How does an antibody grip a patch where oily side chains sit beside acidic ones? The target, a BON domain-containing protein from an Armatimonadota bacterium, poses this problem. Covering its exposed tryptophan means displacing water, yet nearby carboxylates and loop backbones still need polar partners.

Target sequence: MGSWEDACLEAAVRQSLERDPNMAGSHIQIEVEAGRVCLRGFVRSTRQRERAFSVARNFGGTEGVEGDLLLTP

Starting antibody Fv: VH: EVQLQESGPGLVQPSQSLSITCTVSGFSLTSRNVHWVRQSPGKGLEWLGVILRINMDKYNAAFISRLSISKDNSKSQVFFKMNSLQTNDTAIYFCVRFLESDDDNSYWGQGTLVTVSA VL: DVLMTQTPLSLPVSLGDQASISCRSSQTLQYSEGVYLLEWYLQKPGQSPKLLIYKASNRQSGVPDRFSGSGSGTDFTLKISRVEAADLGVYYCFQNLQYPPTFGGGTKLEIK

A model of the two together, with the target as the first chain:
């Protein structure tokens, strides 16, 4: 369970991905710990994967973004 | 090198507003949250509020009606404004970047004394 | 809000003594199994507070090993094994696990 500050960051990342029309059809879980953003789940293309990490980096700065986003069959 | 530095007026009359600018260096305001804390003889250390890196502000419930915090990421400045000061608002005001992880630290500005007297 | 209660308010010592400061929180500070988000700060006269201990027991870089933190749940202790003049000042416990962040009332370590 993250701190209240991490919860605020998680909500912001989720909102940005949900508002992005280029991310339609993706299923991404977002976890934040100590300011580090982790994305896991499924995307429909390598372009969506790159987009998701790019969006998350806008919030993570140099703290990093990590995770594993798999392509749907 | 991470640094925070407050600048403000020092003396304020009752019912007036207080404005303090916190200038940061060594980190980006898009990467870290900046908190405000004051220290007074009667109440010790008192958390006042925060501006989150996601540009969301939050406040101690006792101050929410008269306190606003904002920032300019490109100037590396955080702005603190408190209205309707009274003599019991006399304190040292700090901007603070709290520790978030094991390889981190807490960084406090030097503090600025604000005296409220008639 | 999480209430942080420090005892004693004032702790007079002789140089070389052991000192012990208590902090109790009104709610658990457990973040995960074995991890408690409790910090200790020292504020020397005329200075800003400086971090000594984080996660209840981890010494910050540059903090002498005569400082040790312990405790769990809601009950935490800071010990100084041999007090030096540089250790004098006001000690605060702090939590930022739960909104809003809160400080203890402080413990002044001073010479008898």
């Amino acid at each position: 369970m993250g701190s209240w500050e991490d919860a605020c960051l998680e909500a912001a990342v989720r909102q940005s991905l949900e508002r992005d029309p280029n991310m339609a059809g993706s299923h991404i879980q977002i976890e934040v710990e100590a300011g580090r953003v982790c994305l896991r789940g499924f995307v429909r293309s390598t372009r969506q994967r790159e987009r998701a990490f790019s969006v998350a980096r806008n919030f993570g700065g140099t703290e990093g973004v990590e995770g594993d986003l798999l392509l749907t069959p | 090198e991470v640094q925070l530095q407050e600048s403000g007026p020092g003396l304020v009359q009752p019912s007036q507003s207080l404005s303090i600018t916190c200038t940061v260096s060594g980190f980006s305001l898009t990467s870290r949250n900046v908190h405000w804390v004051r220290q007074s003889p009667g109440k010790g250390l008192e958390w006042l509020g925060v501006i989150l890196r996601i540009n969301m502000d939050k406040y101690n419930a006792a101050f929410i009606s008269r306190l606003s915090i904002s920032k300019d990421n490109s100037k590396s400045q955080v702005f603190f404004k408190m209205n309707s000061l009274q003599t019991n608002d006399t304190a040292i005001y700090f901007c603070v970047r709290f520790l978030e992880s094991d390889d981190d630290n807490s960084y406090w500005g030097q503090g600025t004394l604000v005296t409220v007297s008639a | 809000d999480v209430l942080m209660t420090q005892t004693p308010l004032s702790l007079p010592v002789s140089l070389g003594d052991q000192a012990s400061i208590s902090c109790r929180s009104s709610q658990t500070l457990q973040y995960s199994e074995g991890v408690y988000l409790l910090e200790w700060y020292l504020q020397k006269p005329g200075q800003s507070p400086k971090l000594l201990i984080y996660k209840a027991s981890n010494r910050q870089s540059g903090v002498p090993d005569r400082f040790s933190g312990s405790g769990s749940g809601t009950d935490f202790t800071l010990k100084i094994s041999r007090v030096e003049a540089a250790d004098l000042g006001v000690y605060y416990c702090f939590q930022n696990l739960q909104y809003p962040p809160t400080f203890g009332g402080g413990t002044k370590l001073e010479i008898k």

All structures and binding effects here are computed, not measured. Numbering runs sequentially along each chain, and antibody residues are marked heavy or light.

At the start, target W4 lies among heavy H35, V50, L52 and K58 and light Y99 and P101. Target E5 accepts hydrogen bonds from heavy N33, heavy H35 and light N96.

Q: What do heavy N33->D, heavy L52->R and light Y31->R do to binding?

A: They greatly weaken predicted binding. Heavy N33 hydrogen-bonds to target E5, heavy L52 rests on target W4 and C8, and light Y31 grazes target S3 and E33. The variant cannot be placed reliably. An acid facing an acid, or a charge against nonpolar surface, could be responsible.

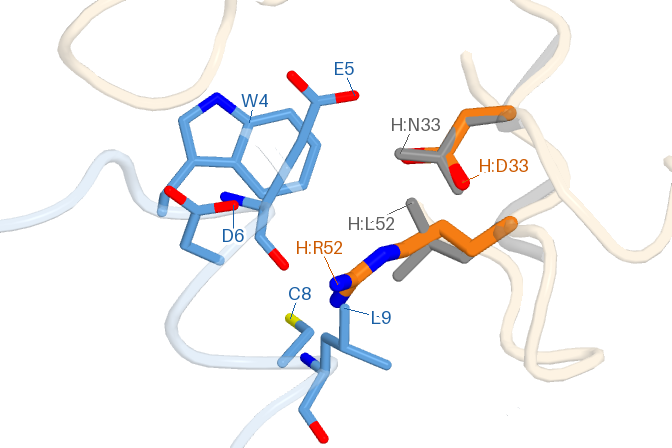
Heavy L52->R and N33->D are laid onto the earlier pose, with old side chains gray, new ones orange and target W4, E5, D6, C8 and L9 blue. Dashes in these pictures mark polar contacts in a single prediction; a bond that most other predictions lack is treated as absent in the text.

Q: Relative to the best design so far, is the light N96->G variant a tighter or looser binder?

A: Looser, by prediction. The asparagine hydrogen-bonds to target W4 and E5, and its backbone also bonds to W4. No dependable pose emerges with glycine, which presumably forfeits the side-chain bonds and loosens CDR-L3.

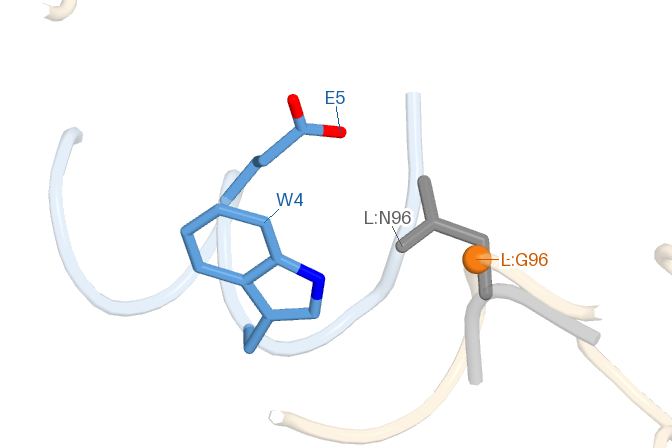
Light N96->G appears beside target W4 and E5.

Q: How would binding shift with heavy V50->E?

A: It is expected to weaken sharply. This CDR-H2 valine lies against target W4. The new arrangement is uncertain, but burying a carboxylate beside that ring is probably costly.

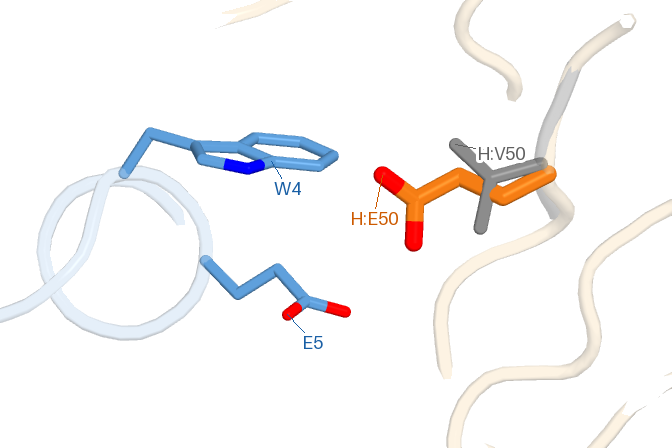
Heavy V50->E is overlaid on the earlier pose near target W4 and E5.

Q: Is the effect of heavy L52->R with light L97->M positive, negative or null?

A: Strongly negative in the model. Light L97 only brushes target S3 and W4, whereas heavy L52 covers target W4 and C8. Suspicion again falls on the arginine, though it is never tested alone and this variant has no trustworthy pose.

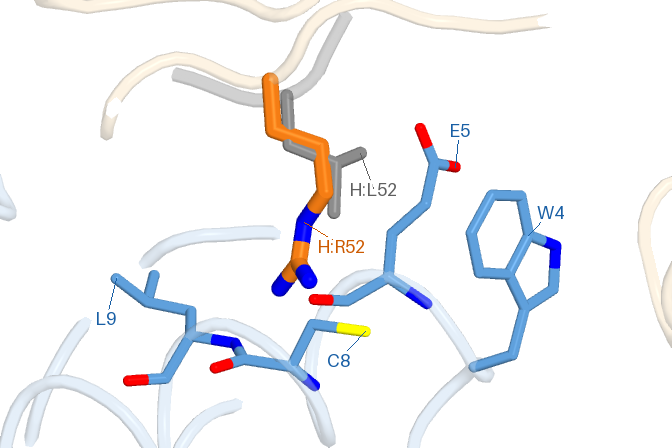
Heavy L52->R is superimposed on the earlier pose by target W4, E5, C8 and L9.

Q: What do heavy T30->I, heavy L52->I and light N96->F do to binding?

A: Predicted binding falls steeply. Heavy T30 scarcely reaches target F59, but the other two positions both touch target W4. With the new contacts unresolved, we can only infer that isoleucine's branching fits poorly or that phenylalanine sacrifices useful hydrogen bonds.

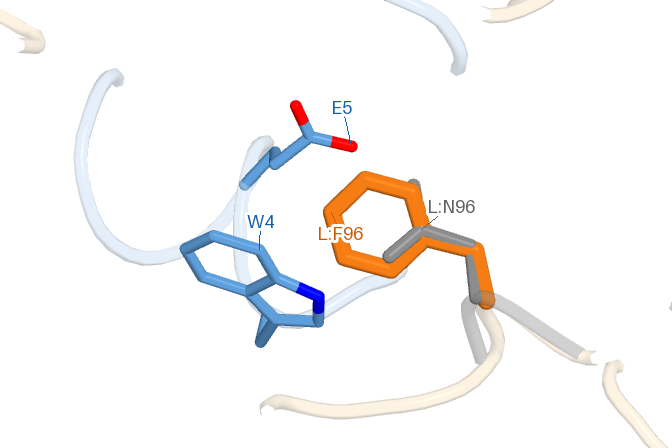
Light N96->F is laid onto the earlier pose beside target W4 and E5.

Q: Do heavy N33->L, light Y31->I and light Y99->L make a tighter or looser binder?

A: A much looser one, as computed. Leucine cannot reproduce heavy N33's hydrogen bond to target E5 or light Y99's aromatic surface against target W4, while light Y31 has little contact to lose. No reliable pose tells us which matters.

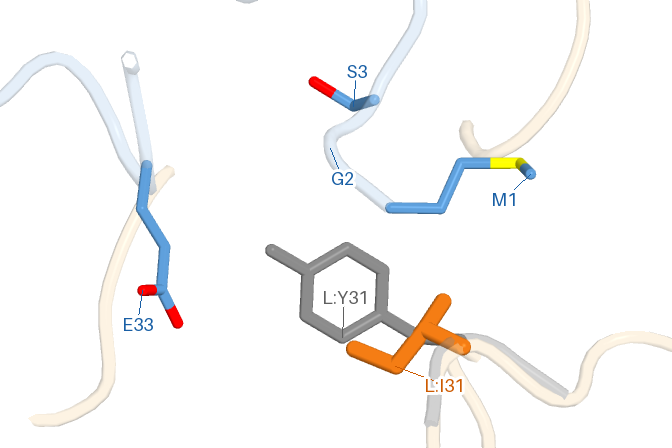
Light Y31->I is overlaid on the earlier pose near target M1, G2, S3 and E33.

Q: How would binding shift with heavy L52->I, light Y31->H and light P101->M?

A: It is predicted to weaken greatly. Light Y31 is peripheral, but heavy L52 and light P101 line the pocket for target W4. Both replacements there are nonpolar, so shape may matter too, although the variant's placement is uncertain.

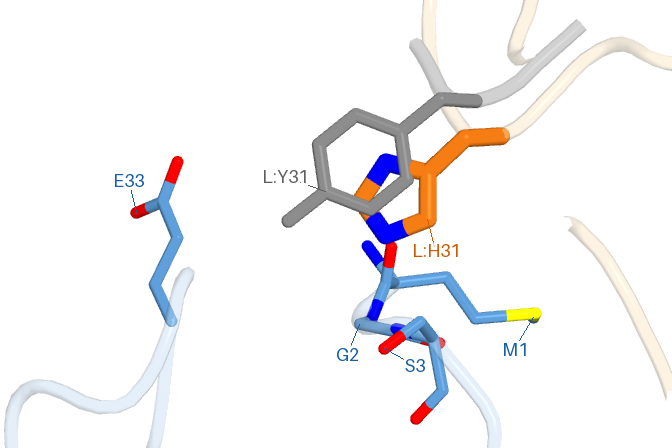
Light Y31->H is set on the earlier pose by target M1, G2, S3 and E33.

Q: Is the effect of heavy E100->R positive, negative or null?

A: Strongly positive, by prediction. The CDR-H3 glutamate sits close to target E5, like charge against like. Arginine instead forms a salt bridge with target E63, leans on target A34 and hydrogen-bonds to its backbone. Heavy S31 also gains a bond to the backbone of target T62, and heavy R53 meets target L9 and G35. Relieved repulsion and added contacts probably both help. This becomes the best design so far.

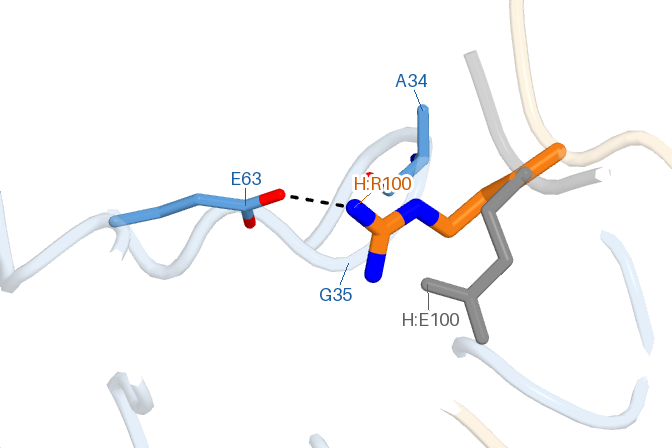
Heavy E100->R appears with target A34, G35 and E63.

Q: What do heavy S31->D and heavy M56->Q do to binding?

A: They strengthen modelled binding, and both carry forward. In CDR-H1, aspartate keeps serine's bond to the backbone of target T62, adding packing and a bond to its side chain. The glutamine just reaches target A12, where methionine has no lasting contact, and heavy L99 now meets target M1. Aspartate suits threonine's hydroxyl, but this trial cannot divide the credit.

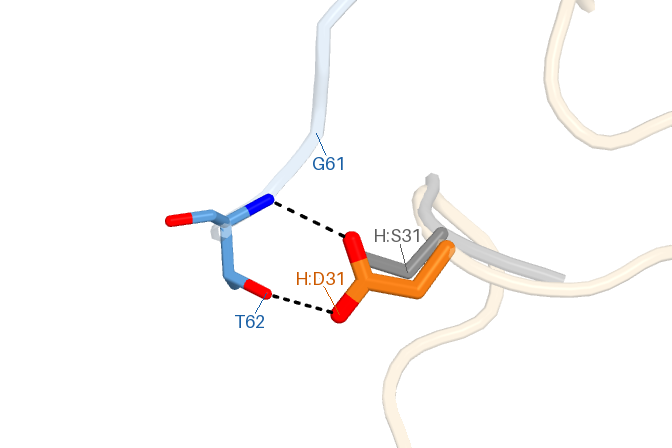
Heavy S31->D is shown beside target G61 and T62.

Q: Do heavy R53->H, heavy I54->V and light E39->I make a tighter or looser binder?

A: Looser, in the model. Histidine keeps arginine's bond to the backbone of target F59 and touches target L9, but lets go of target G35. Valine trades target L9 for A12 and F59. Light E39's bond to the backbone of target M1 disappears, as do heavy D31's bonds to target T62. The lost hydrogen bonds plausibly outweigh the gains.

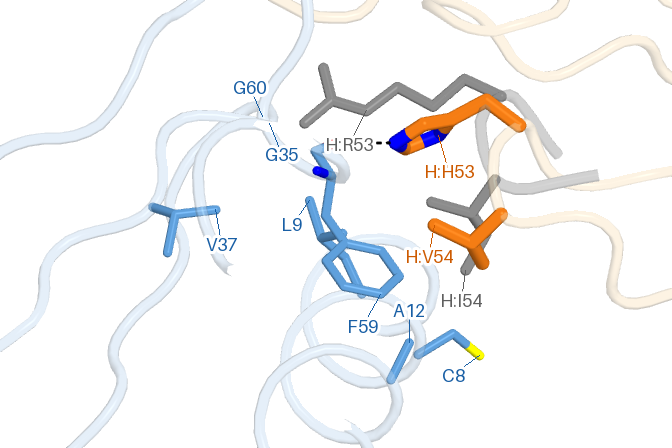
Heavy R53->H and I54->V appear with target C8, L9, A12, G35, V37, F59 and G60.

Q: How would binding shift with heavy R100->L and light N96->Y?

A: It is expected to drop sharply. Leucine lacks arginine's donors for the backbone of target A34, and tyrosine may crowd the place where asparagine bonds to target W4 and E5. Without a dependable pose, both explanations remain tentative.

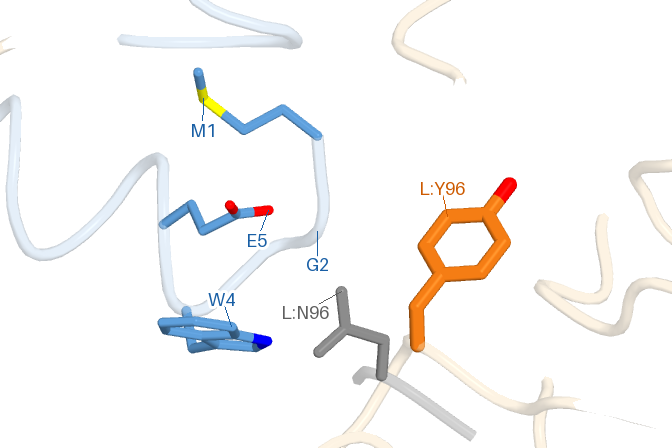
Light N96->Y is drawn with target M1, G2, W4 and E5.

Q: Is the effect of heavy N105->T positive, negative or null?

A: Null: predicted affinity stays about level. Neither side chain holds on to the target from this CDR-H3 position, and the asparagine stays.

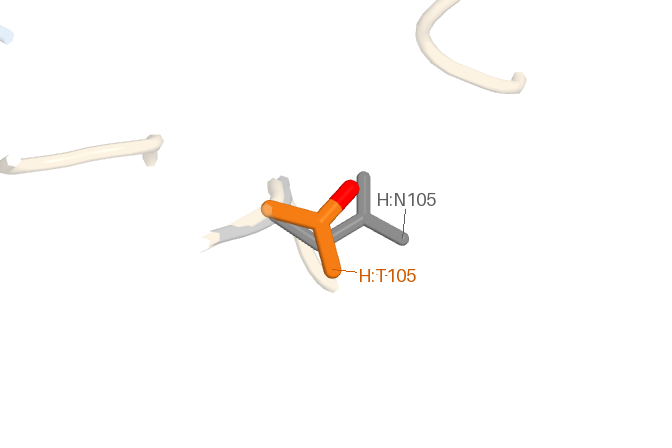
Heavy N105->T is shown with no target residue near enough to draw.

Q: What do heavy R53->Q and light Y99->E do to binding?

A: They weaken computed binding. Glutamine retains the bond to the backbone of target F59 but loses target G35. Glutamate still touches target W4, though it is probably a poorer neighbour than an aromatic ring. Heavy L52 also slips off target W4, and heavy I54 off target L9.

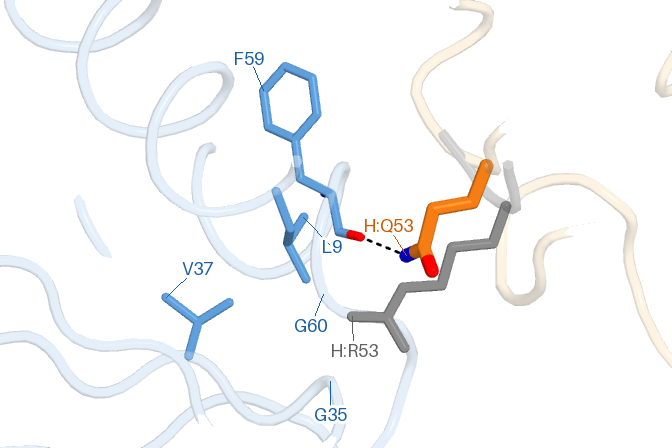
Heavy R53->Q appears with target L9, G35, V37, F59 and G60.

Q: Do heavy S101->G, light Y31->D and light N96->H make a tighter or looser binder?

A: Looser, by prediction. Heavy position 101 stays marginal, and light position 31 shifts from target S3 to G2. Histidine merely skims target S3 and W4, giving up asparagine's bonds to target W4 and E5. That loss is a likely cause, though packing also rearranges elsewhere.

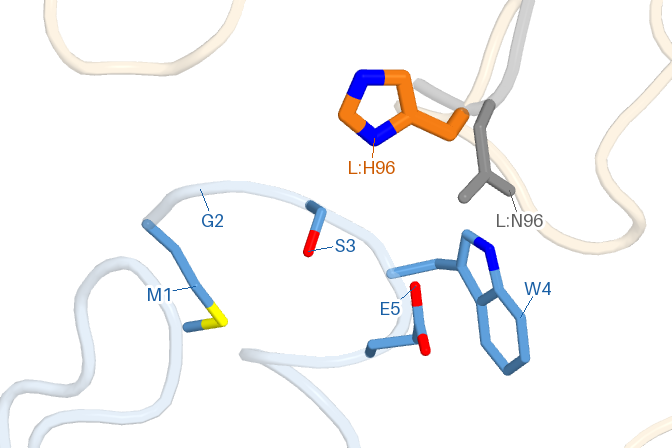
Light N96->H is shown near target M1, G2, S3, W4 and E5.

Q: How would binding shift with light N96->F and light Y99->F?

A: It is predicted to weaken greatly. Light F99 still rests on target W4. Light F96 keeps the backbone bond to W4, but replaces the side-chain bonds to target W4 and E5 with plain packing, while heavy L52 and K58 leave the tryptophan. Covering a carboxylate while removing its partner is probably expensive.

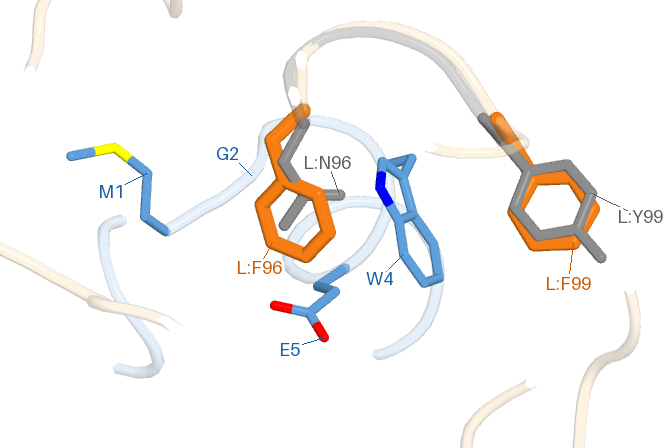
Light N96->F and Y99->F appear beside target M1, G2, W4 and E5.

Q: Is the effect of heavy L99->W, heavy D103->S and light Q30->L positive, negative or null?

A: Positive, as modelled, and all three carry forward. Tryptophan gives up leucine's packing and backbone bond with target M1, and the other two positions have no stable contact before or after. Elsewhere, light L97 gains a backbone bond to target W4 and heavy R53 regains target L9, while some light-chain packing on target M1 and S3 goes. The contacts do not clearly explain the gain, although removing an acid near an acidic target may help.

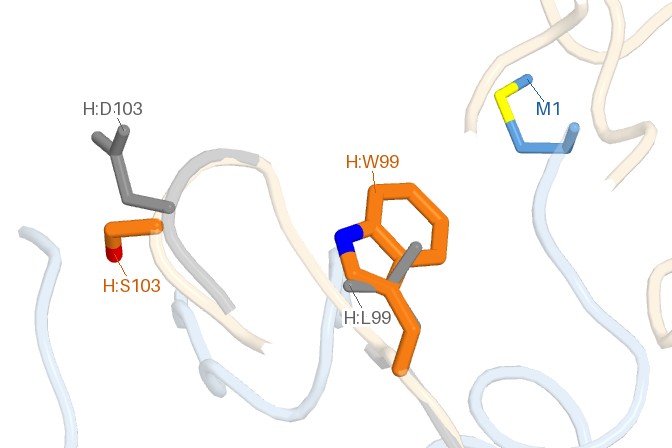
Heavy L99->W and D103->S are drawn with target M1.

Q: What does heavy L52->Y do to binding?

A: It greatly weakens predicted binding. Leucine spans target W4 and C8, whereas tyrosine keeps only C8. Heavy R53 loses its packing on target L9 and G35, and heavy D31 a bond to target T62, suggesting that the larger ring pushes neighbouring contacts apart.

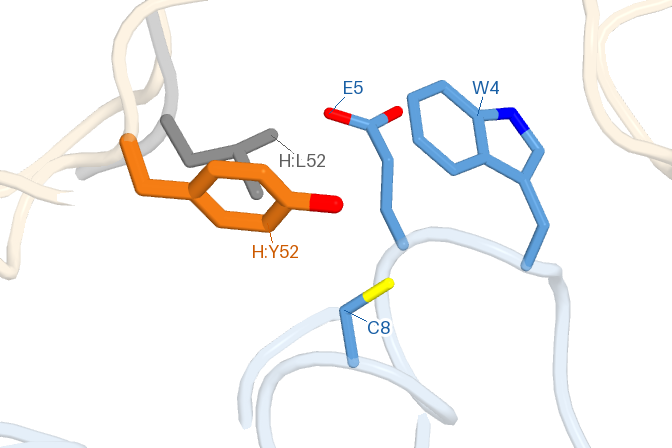
Heavy L52->Y appears with target W4, E5 and C8.

The best design overall carries heavy S31->D, M56->Q, L99->W, E100->R and D103->S, plus light Q30->L. It is predicted to bind far better than the start, with a confidently modelled interface.

Final sequence: VH: EVQLQESGPGLVQPSQSLSITCTVSGFSLTDRNVHWVRQSPGKGLEWLGVILRINQDKYNAAFISRLSISKDNSKSQVFFKMNSLQTNDTAIYFCVRFWRSDSDNSYWGQGTLVTVSA VL: DVLMTQTPLSLPVSLGDQASISCRSSQTLLYSEGVYLLEWYLQKPGQSPKLLIYKASNRQSGVPDRFSGSGSGTDFTLKISRVEAADLGVYYCFQNLQYPPTFGGGTKLEIK

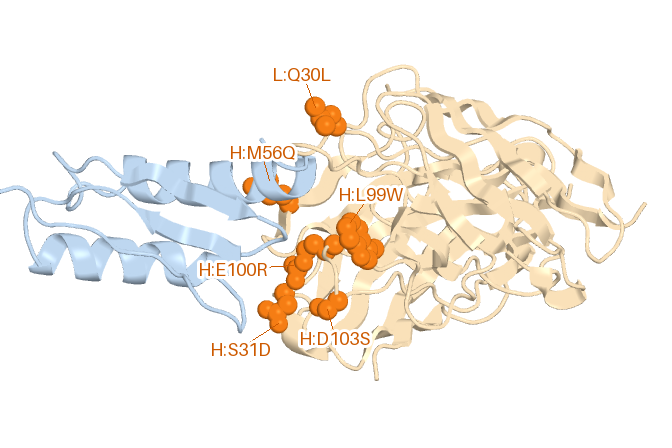
The final complex shows the target pale blue and the binder pale orange, with side chains that differ from the start as orange spheres.

So what does this target want? The predictions favor a closely fitted pocket for target W4, lined by heavy H35, L52 and K58 and light Y99 and P101, with leucine preferred over tyrosine at heavy 52. They favor compact hydrogen-bond donors around target E5, at heavy N33, heavy H35 and light N96. Along the target's loops, they favor arginines at heavy 100 and 53 to reach the backbone of target A34, G35 and F59, and probably an acceptor at heavy 31 for target T62.

They disfavor glutamate at heavy 50 or 100, and every tested variant that replaces heavy L52 or light N96, though most of those carry other substitutions too. Charge is best judged locally: in these models, an acid can suit a place facing a hydroxyl, but is best kept away from the target's tryptophan and its neighbouring glutamate.